Researcher: The target is a toluene monooxygenase protein from Pseudomonadota, with this sequence: MALFPIIGRFEGDFVPHLCPVDTDDTMPVIAEKVAVHSVARRVPPNPDAQGYEVLVDGEVIAEDRTLGELNLAPLYWVDVRWKRA

The starting minibinder is: SLVEKKVEEALELIEKEGLLEALMKEFNVTEEEIYDALEEFFERANGDPEEDIVNAGFWLVDHFEKEKKISKRNDEEIQEARLKIALAYLANQ

Where do they meet?

Modeller: The binder's third, fourth and fifth helices cover a largely hydrophobic patch, formed by target strand residues I7, L18, P20 and W77 and loop residues F14, V15, P16 and L75. Target R9, R41 and R42 add positive charge. All structures and outcomes here are computed, not measured, with each effect drawn from comparing predicted interfaces.

Researcher: Call the best design so far the baseline. Does the binder mutation N55S make the association less stable?

Modeller: Yes, it is predicted to be less stable. In helix 4, N55 rests against target V15, P16 and H17 and hydrogen-bonds to the L18 backbone. The shorter serine bonds to the P16 backbone instead and gives up that packing, which probably explains the loss.

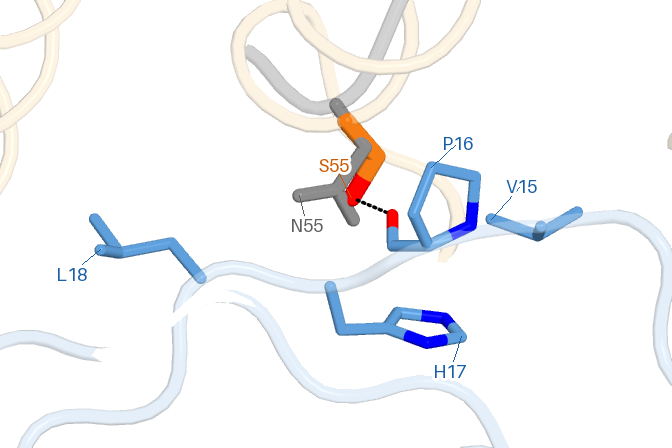
N55S beside target V15, P16, H17 and L18, with the old side chain gray, the new one orange and target residues blue. Only one of the repeated predictions is pictured each time, with dashes for its possible hydrogen bonds; some don't hold up in repeat predictions, and the text doesn't count them.

Researcher: Is A86Q/L90K likely to strengthen binding?

Modeller: No, predicted binding is much weaker. In helix 5, Q86 keeps alanine's contacts with target L18 and L75 and adds P5, but K90 loses leucine's hold on L18 and P20. Polar groups may suit this greasy patch poorly, though neither mutation is isolated.

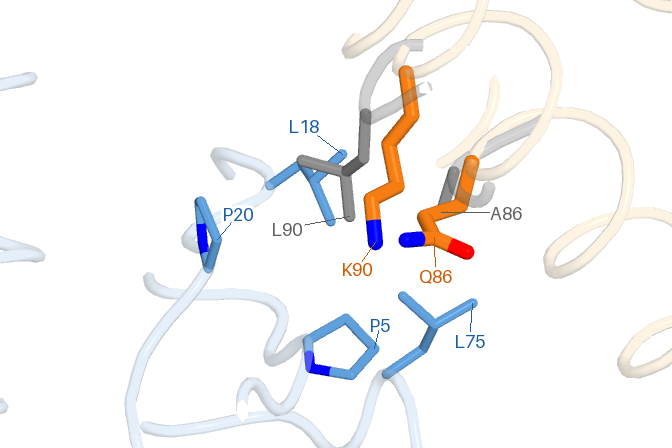
A86Q/L90K with target P5, L18, P20 and L75.

Researcher: Does F58M/A86P raise, lower or preserve binding?

Modeller: It lowers predicted binding. Binder residue 58 keeps target I7 but trades L18 for P16, and P86 also leaves L18, retaining L75. Uncovering L18 could be costly, as could placing proline, which lacks a backbone hydrogen-bond donor, in a helix.

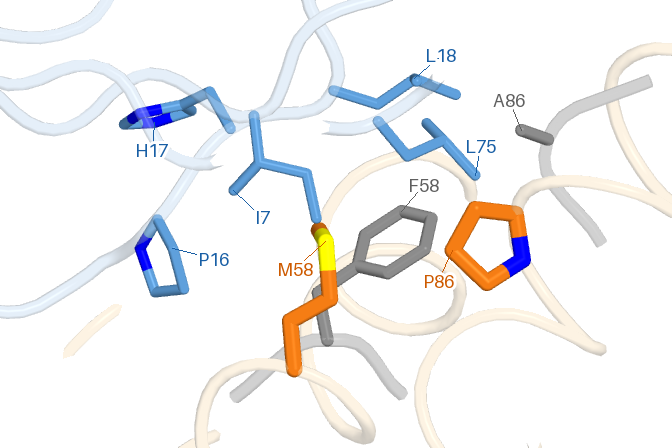
F58M/A86P with target I7, P16, L18 and L75.

Researcher: Is G47D/W59F an improvement or a regression over the baseline?

Modeller: A predicted regression. Binder loop residue G47 only grazes target R42, whereas aspartate forms salt bridges with R41 and R42 and a hydrogen bond to H17. F59 meets target F14 and P16, as tryptophan does. These contacts do not explain the decline.

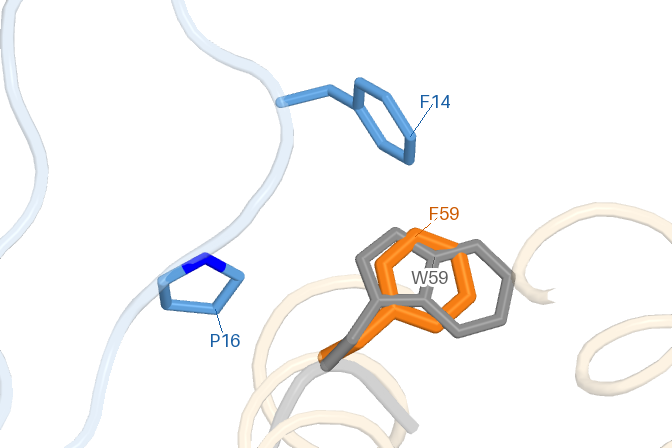
W59F with target F14 and P16.

Researcher: Does E51T destabilize the association?

Modeller: Yes, the modelled association is less stable. In helix 4, threonine exchanges glutamate's salt bridge to target R41 for contact with V15, and binder N55 loses its bond to the target backbone. A new bridge from binder D48 to target R42 apparently fails to compensate.

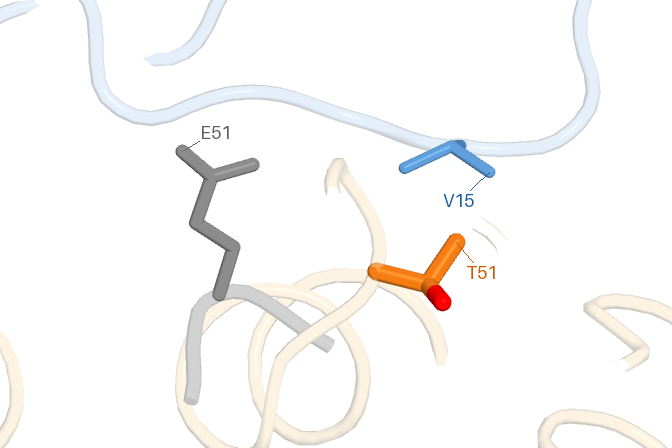
E51T with target V15, the old binder overlaid on the new pose.

Researcher: Is N55H/F58L likely to tighten binding?

Modeller: No, it is expected to weaken it greatly. H55 retains target H17 and the bond to the L18 backbone but leaves V15 and P16. The smaller L58 keeps target I7 and loses L18. Preserving the hydrogen bond seems insufficient when the surrounding packing thins.

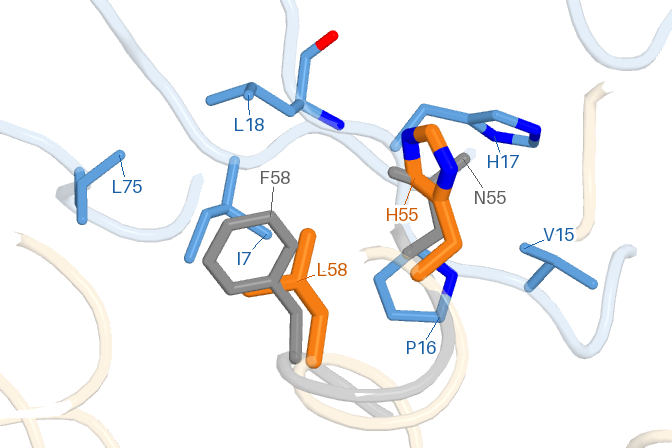
N55H/F58L with target I7, V15, P16, H17 and L18.

Researcher: What does K66D/A86I do to binding?

Modeller: It sharply lowers predicted binding. Binder K66 sits near the like-charged target R9, so an acid looks attractive, and isoleucine offers more hydrophobic surface than alanine for target L18 and L75. But the mutant cannot be placed reliably on the target, leaving the cause unknown.

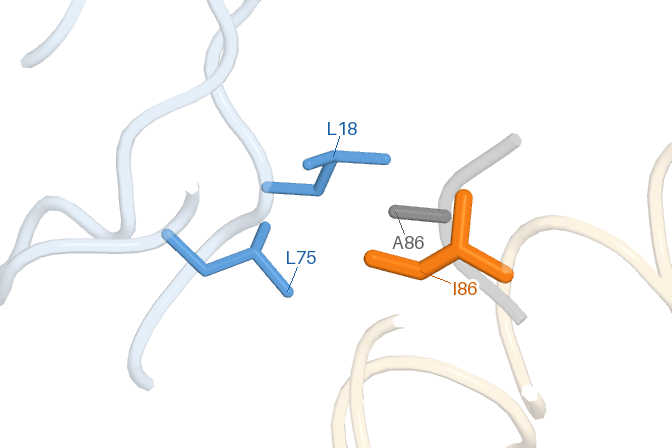
A86I with target L18 and L75.

Researcher: Is F41T/A45L a step forward or back?

Modeller: A large step back in the prediction. In helix 3, F41 covers target F14 and V15, while threonine only brushes F14. L45 takes up both contacts but lacks A45's backbone hydrogen bond to target R42. Losing the ring, the bond or both may be responsible.

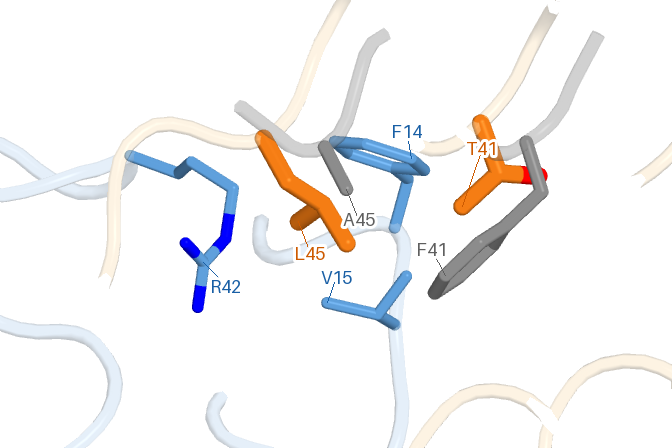
F41T/A45L with target F14, V15 and R42.

Researcher: Does A45G make the complex less stable?

Modeller: Yes, its computed stability falls. The backbone bond to target R42 disappears, and glycine scarcely reaches F14. Although that bond needs no side chain, glycine's flexibility may loosen the helix that positions it.

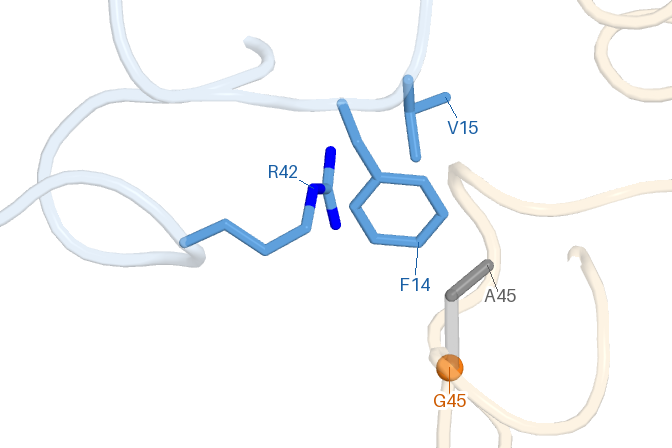
A45G with target F14, V15 and R42.

Researcher: Is R82E/Y89P likely to strengthen binding?

Modeller: No, it is predicted to weaken it severely. In the baseline's helix 5, R82 lies against target L75 and bonds to its backbone, while Y89 touches target L18. The mutant has no dependable pose. Proline might distort the helix, but the charge reversal cannot be judged separately.

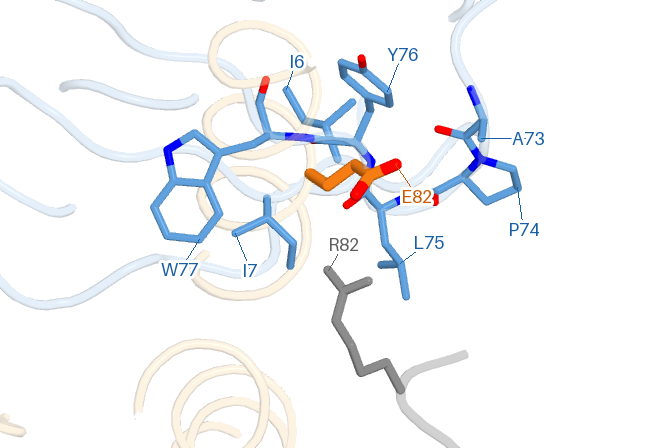
R82E overlaid on the earlier design's pose, near target I7, L75 and W77.

Researcher: Does R44K/A45F raise, lower or preserve binding?

Modeller: It lowers predicted binding greatly. Binder R44 normally leans on target F14, and the backbone of binder A45 bonds to target R42. Phenylalanine might crowd this corner, but the mutant's placement is too uncertain to tell.

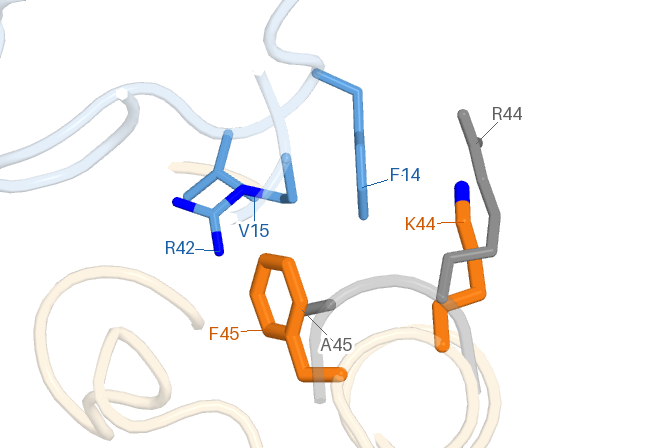
R44K/A45F with target F14, V15 and R42.

Researcher: Is A45K/R82E an improvement or a regression?

Modeller: A regression, as modelled. K45 reaches target F14 and V15 but replaces the backbone bond to R42 with a nearby positive charge, which probably repels it. E82 loses arginine's bond and packing at target L75, only skimming that residue and I7. Either mutation could contribute.

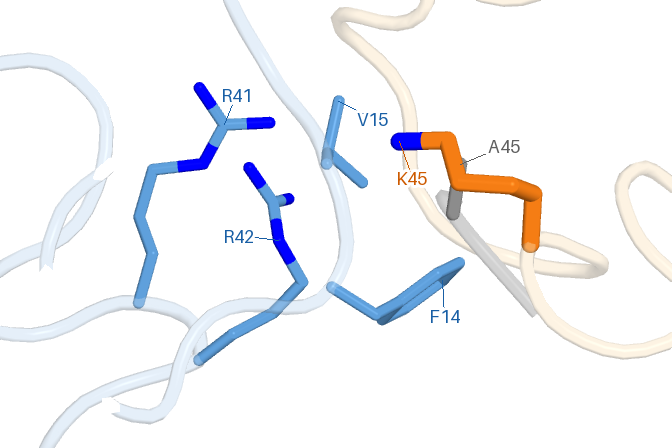
A45K with target F14, V15, R41 and R42.

Researcher: Does L90E make the association less stable?

Modeller: Yes, according to the prediction. Leucine covers target L18 and P20, whereas glutamate hardly meets P20, and binder Y89 also lets go of target L18. A carboxylate prefers water, so it is probably a poor partner for this nonpolar surface.

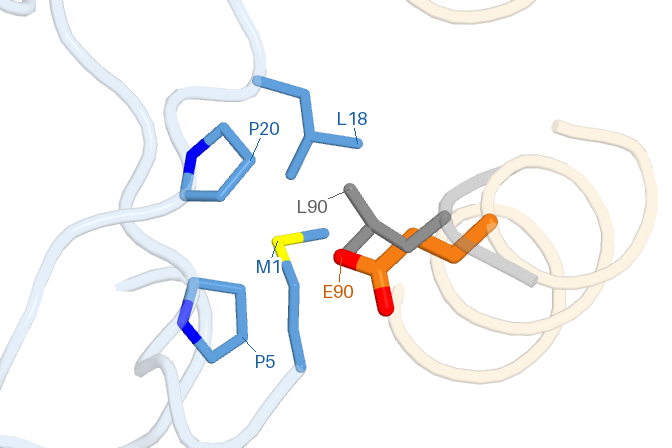
L90E with target P5, L18 and P20.

Researcher: Is A86H/L90E likely to bind more strongly?

Modeller: No, it is expected to bind far more weakly. Both original side chains touch target L18, with A86 also on L75 and L90 on P20. No trustworthy pose emerges for the mutant. The drop exceeds that of L90E alone, suggesting histidine adds a penalty in this pairing.

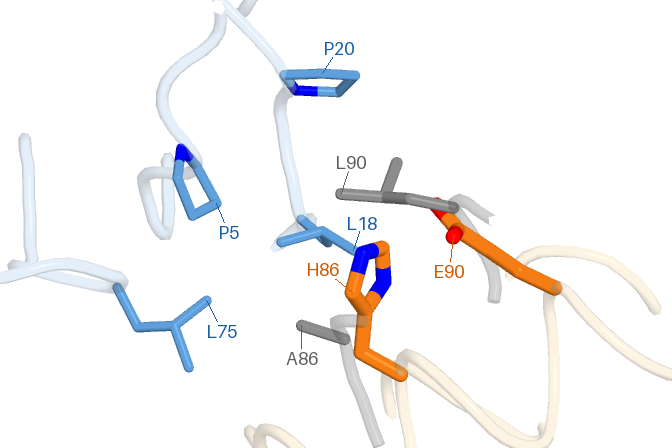
A86H/L90E with target P5, L18, P20 and L75.

Researcher: Which way does N55H/L83M move binding?

Modeller: Steeply down, in the prediction. H55 keeps the bond to target L18 but loses P16, while M83 in helix 5 keeps target L75 and adds P74. Binder A45 and R82 lose their hydrogen bonds to the target. Both H55 mutants fare badly, which casts suspicion on histidine without isolating it.

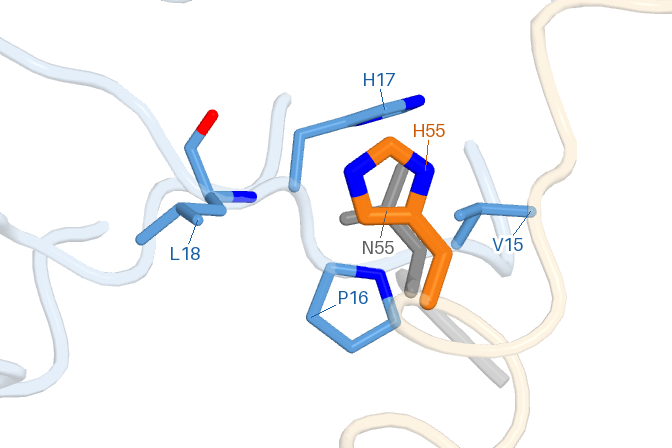
N55H with target V15, P16, H17 and L18.

Researcher: Is R82V an improvement or a regression?

Modeller: A predicted improvement, and it becomes the baseline. Valine gives up arginine's bond to target L75 and only brushes I7 and L75, but binder F58 gains contact with target P16, H17 and W77. Removing a long, charged side chain may let the neighboring hydrophobic surfaces settle together.

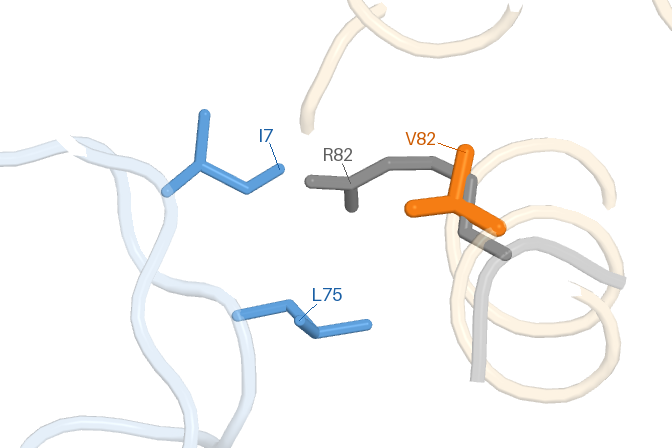
R82V with target I7 and L75.

Researcher: Does V82F/A88K make that association less stable?

Modeller: No, it is predicted to become more stable, and both mutations are kept. F82 packs against target I7 and W77, where valine offers little contact. Binder V54 gains target L18, although F58 loses target H17. Binder position 88 has no lasting target contact before or after, so the aromatic ring is the likelier contributor, though it is not tested alone.

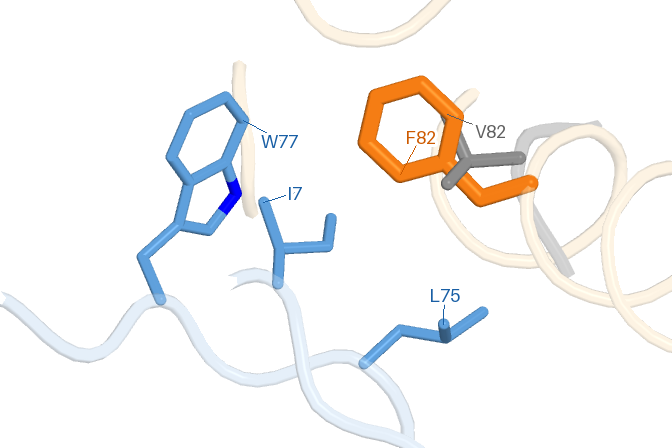
V82F with target I7, L75 and W77.

Researcher: Is K6L/A86W likely to strengthen binding?

Modeller: Yes, predicted binding improves, making this the baseline. Tryptophan keeps alanine's contacts with target L18 and L75 and extends to L3, P5 and P20. Binder F82 gains target L75 and Y89 gains target P20, while some packing goes, including that of L90 on target L18. Binder position 6, in helix 1, stays off the interface. The broad indole ring plausibly helps by covering more hydrophobic surface, but K6L could contribute indirectly.

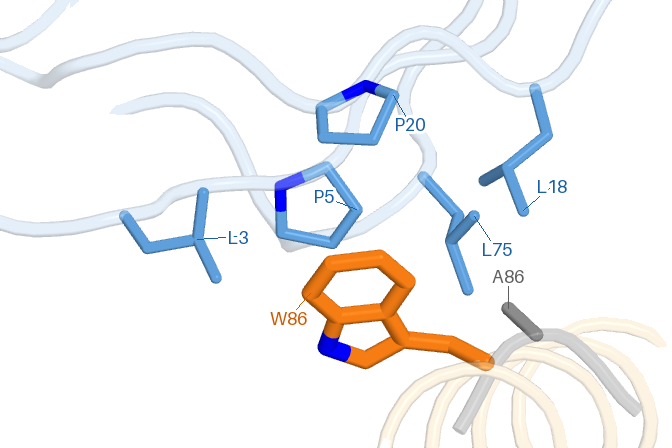
A86W with target L3, P5, L18, P20 and L75.

Researcher: Does N74S raise, lower or preserve binding?

Modeller: It lowers predicted binding greatly, so asparagine stays. Binder N74 lies in a loop and makes only glancing contact with target Y76, yet the serine mutant has no reliable placement. That faint contact does not explain so large a loss.

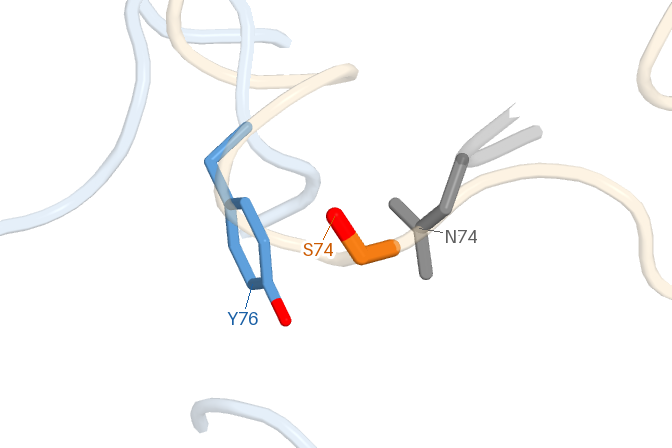
N74S overlaid on the earlier design's pose, near target Y76.

Researcher: Which design is best overall?

Modeller: The one carrying K6L/R82F/A86W/A88K, which has a confidently modelled interface and is predicted to bind far better than the start: SLVEKLVEEALELIEKEGLLEALMKEFNVTEEEIYDALEEFFERANGDPEEDIVNAGFWLVDHFEKEKKISKRNDEEIQEAFLKIWLKYLANQ

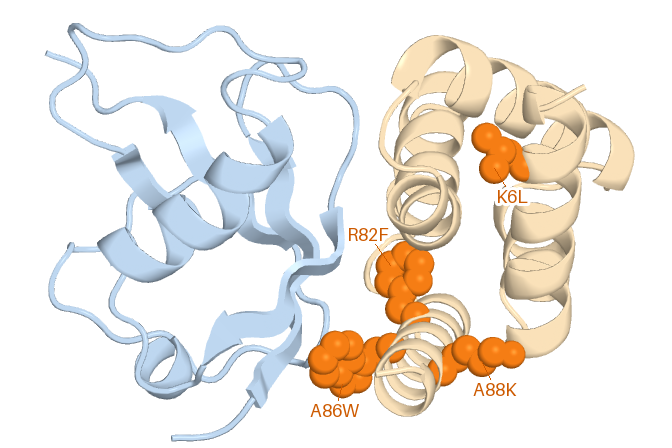
The final complex, with the target pale blue, the binder pale orange and the K6L/R82F/A86W/A88K side chains as orange spheres.

Researcher: What does this target want from a binder?

Modeller: The predictions favor broad aromatic cover of its hydrophobic patch. On helix 5, that means F82 against target I7, L75 and W77, W86 spanning target L3, P5, L18, P20 and L75, and Y89 on target L18 and P20. Binder F58 covers target I7, P16 and L18, while binder F41 and W59 meet the target loop from F14 to P16.

They also favor specific polar anchors: asparagine at 55 for the target L18 backbone, acids at 51 and 62 for target R41 and R9, and alanine at 45, whose backbone bonds to target R42. They argue against shortening N55, E51 or N74, and against glycine at 45 or glutamate at 90. With less certainty, because the mutations come in pairs, they discourage bulky residues at 45, prolines in helix 5, and replacing the rings at 41 and 58 with nonaromatic side chains.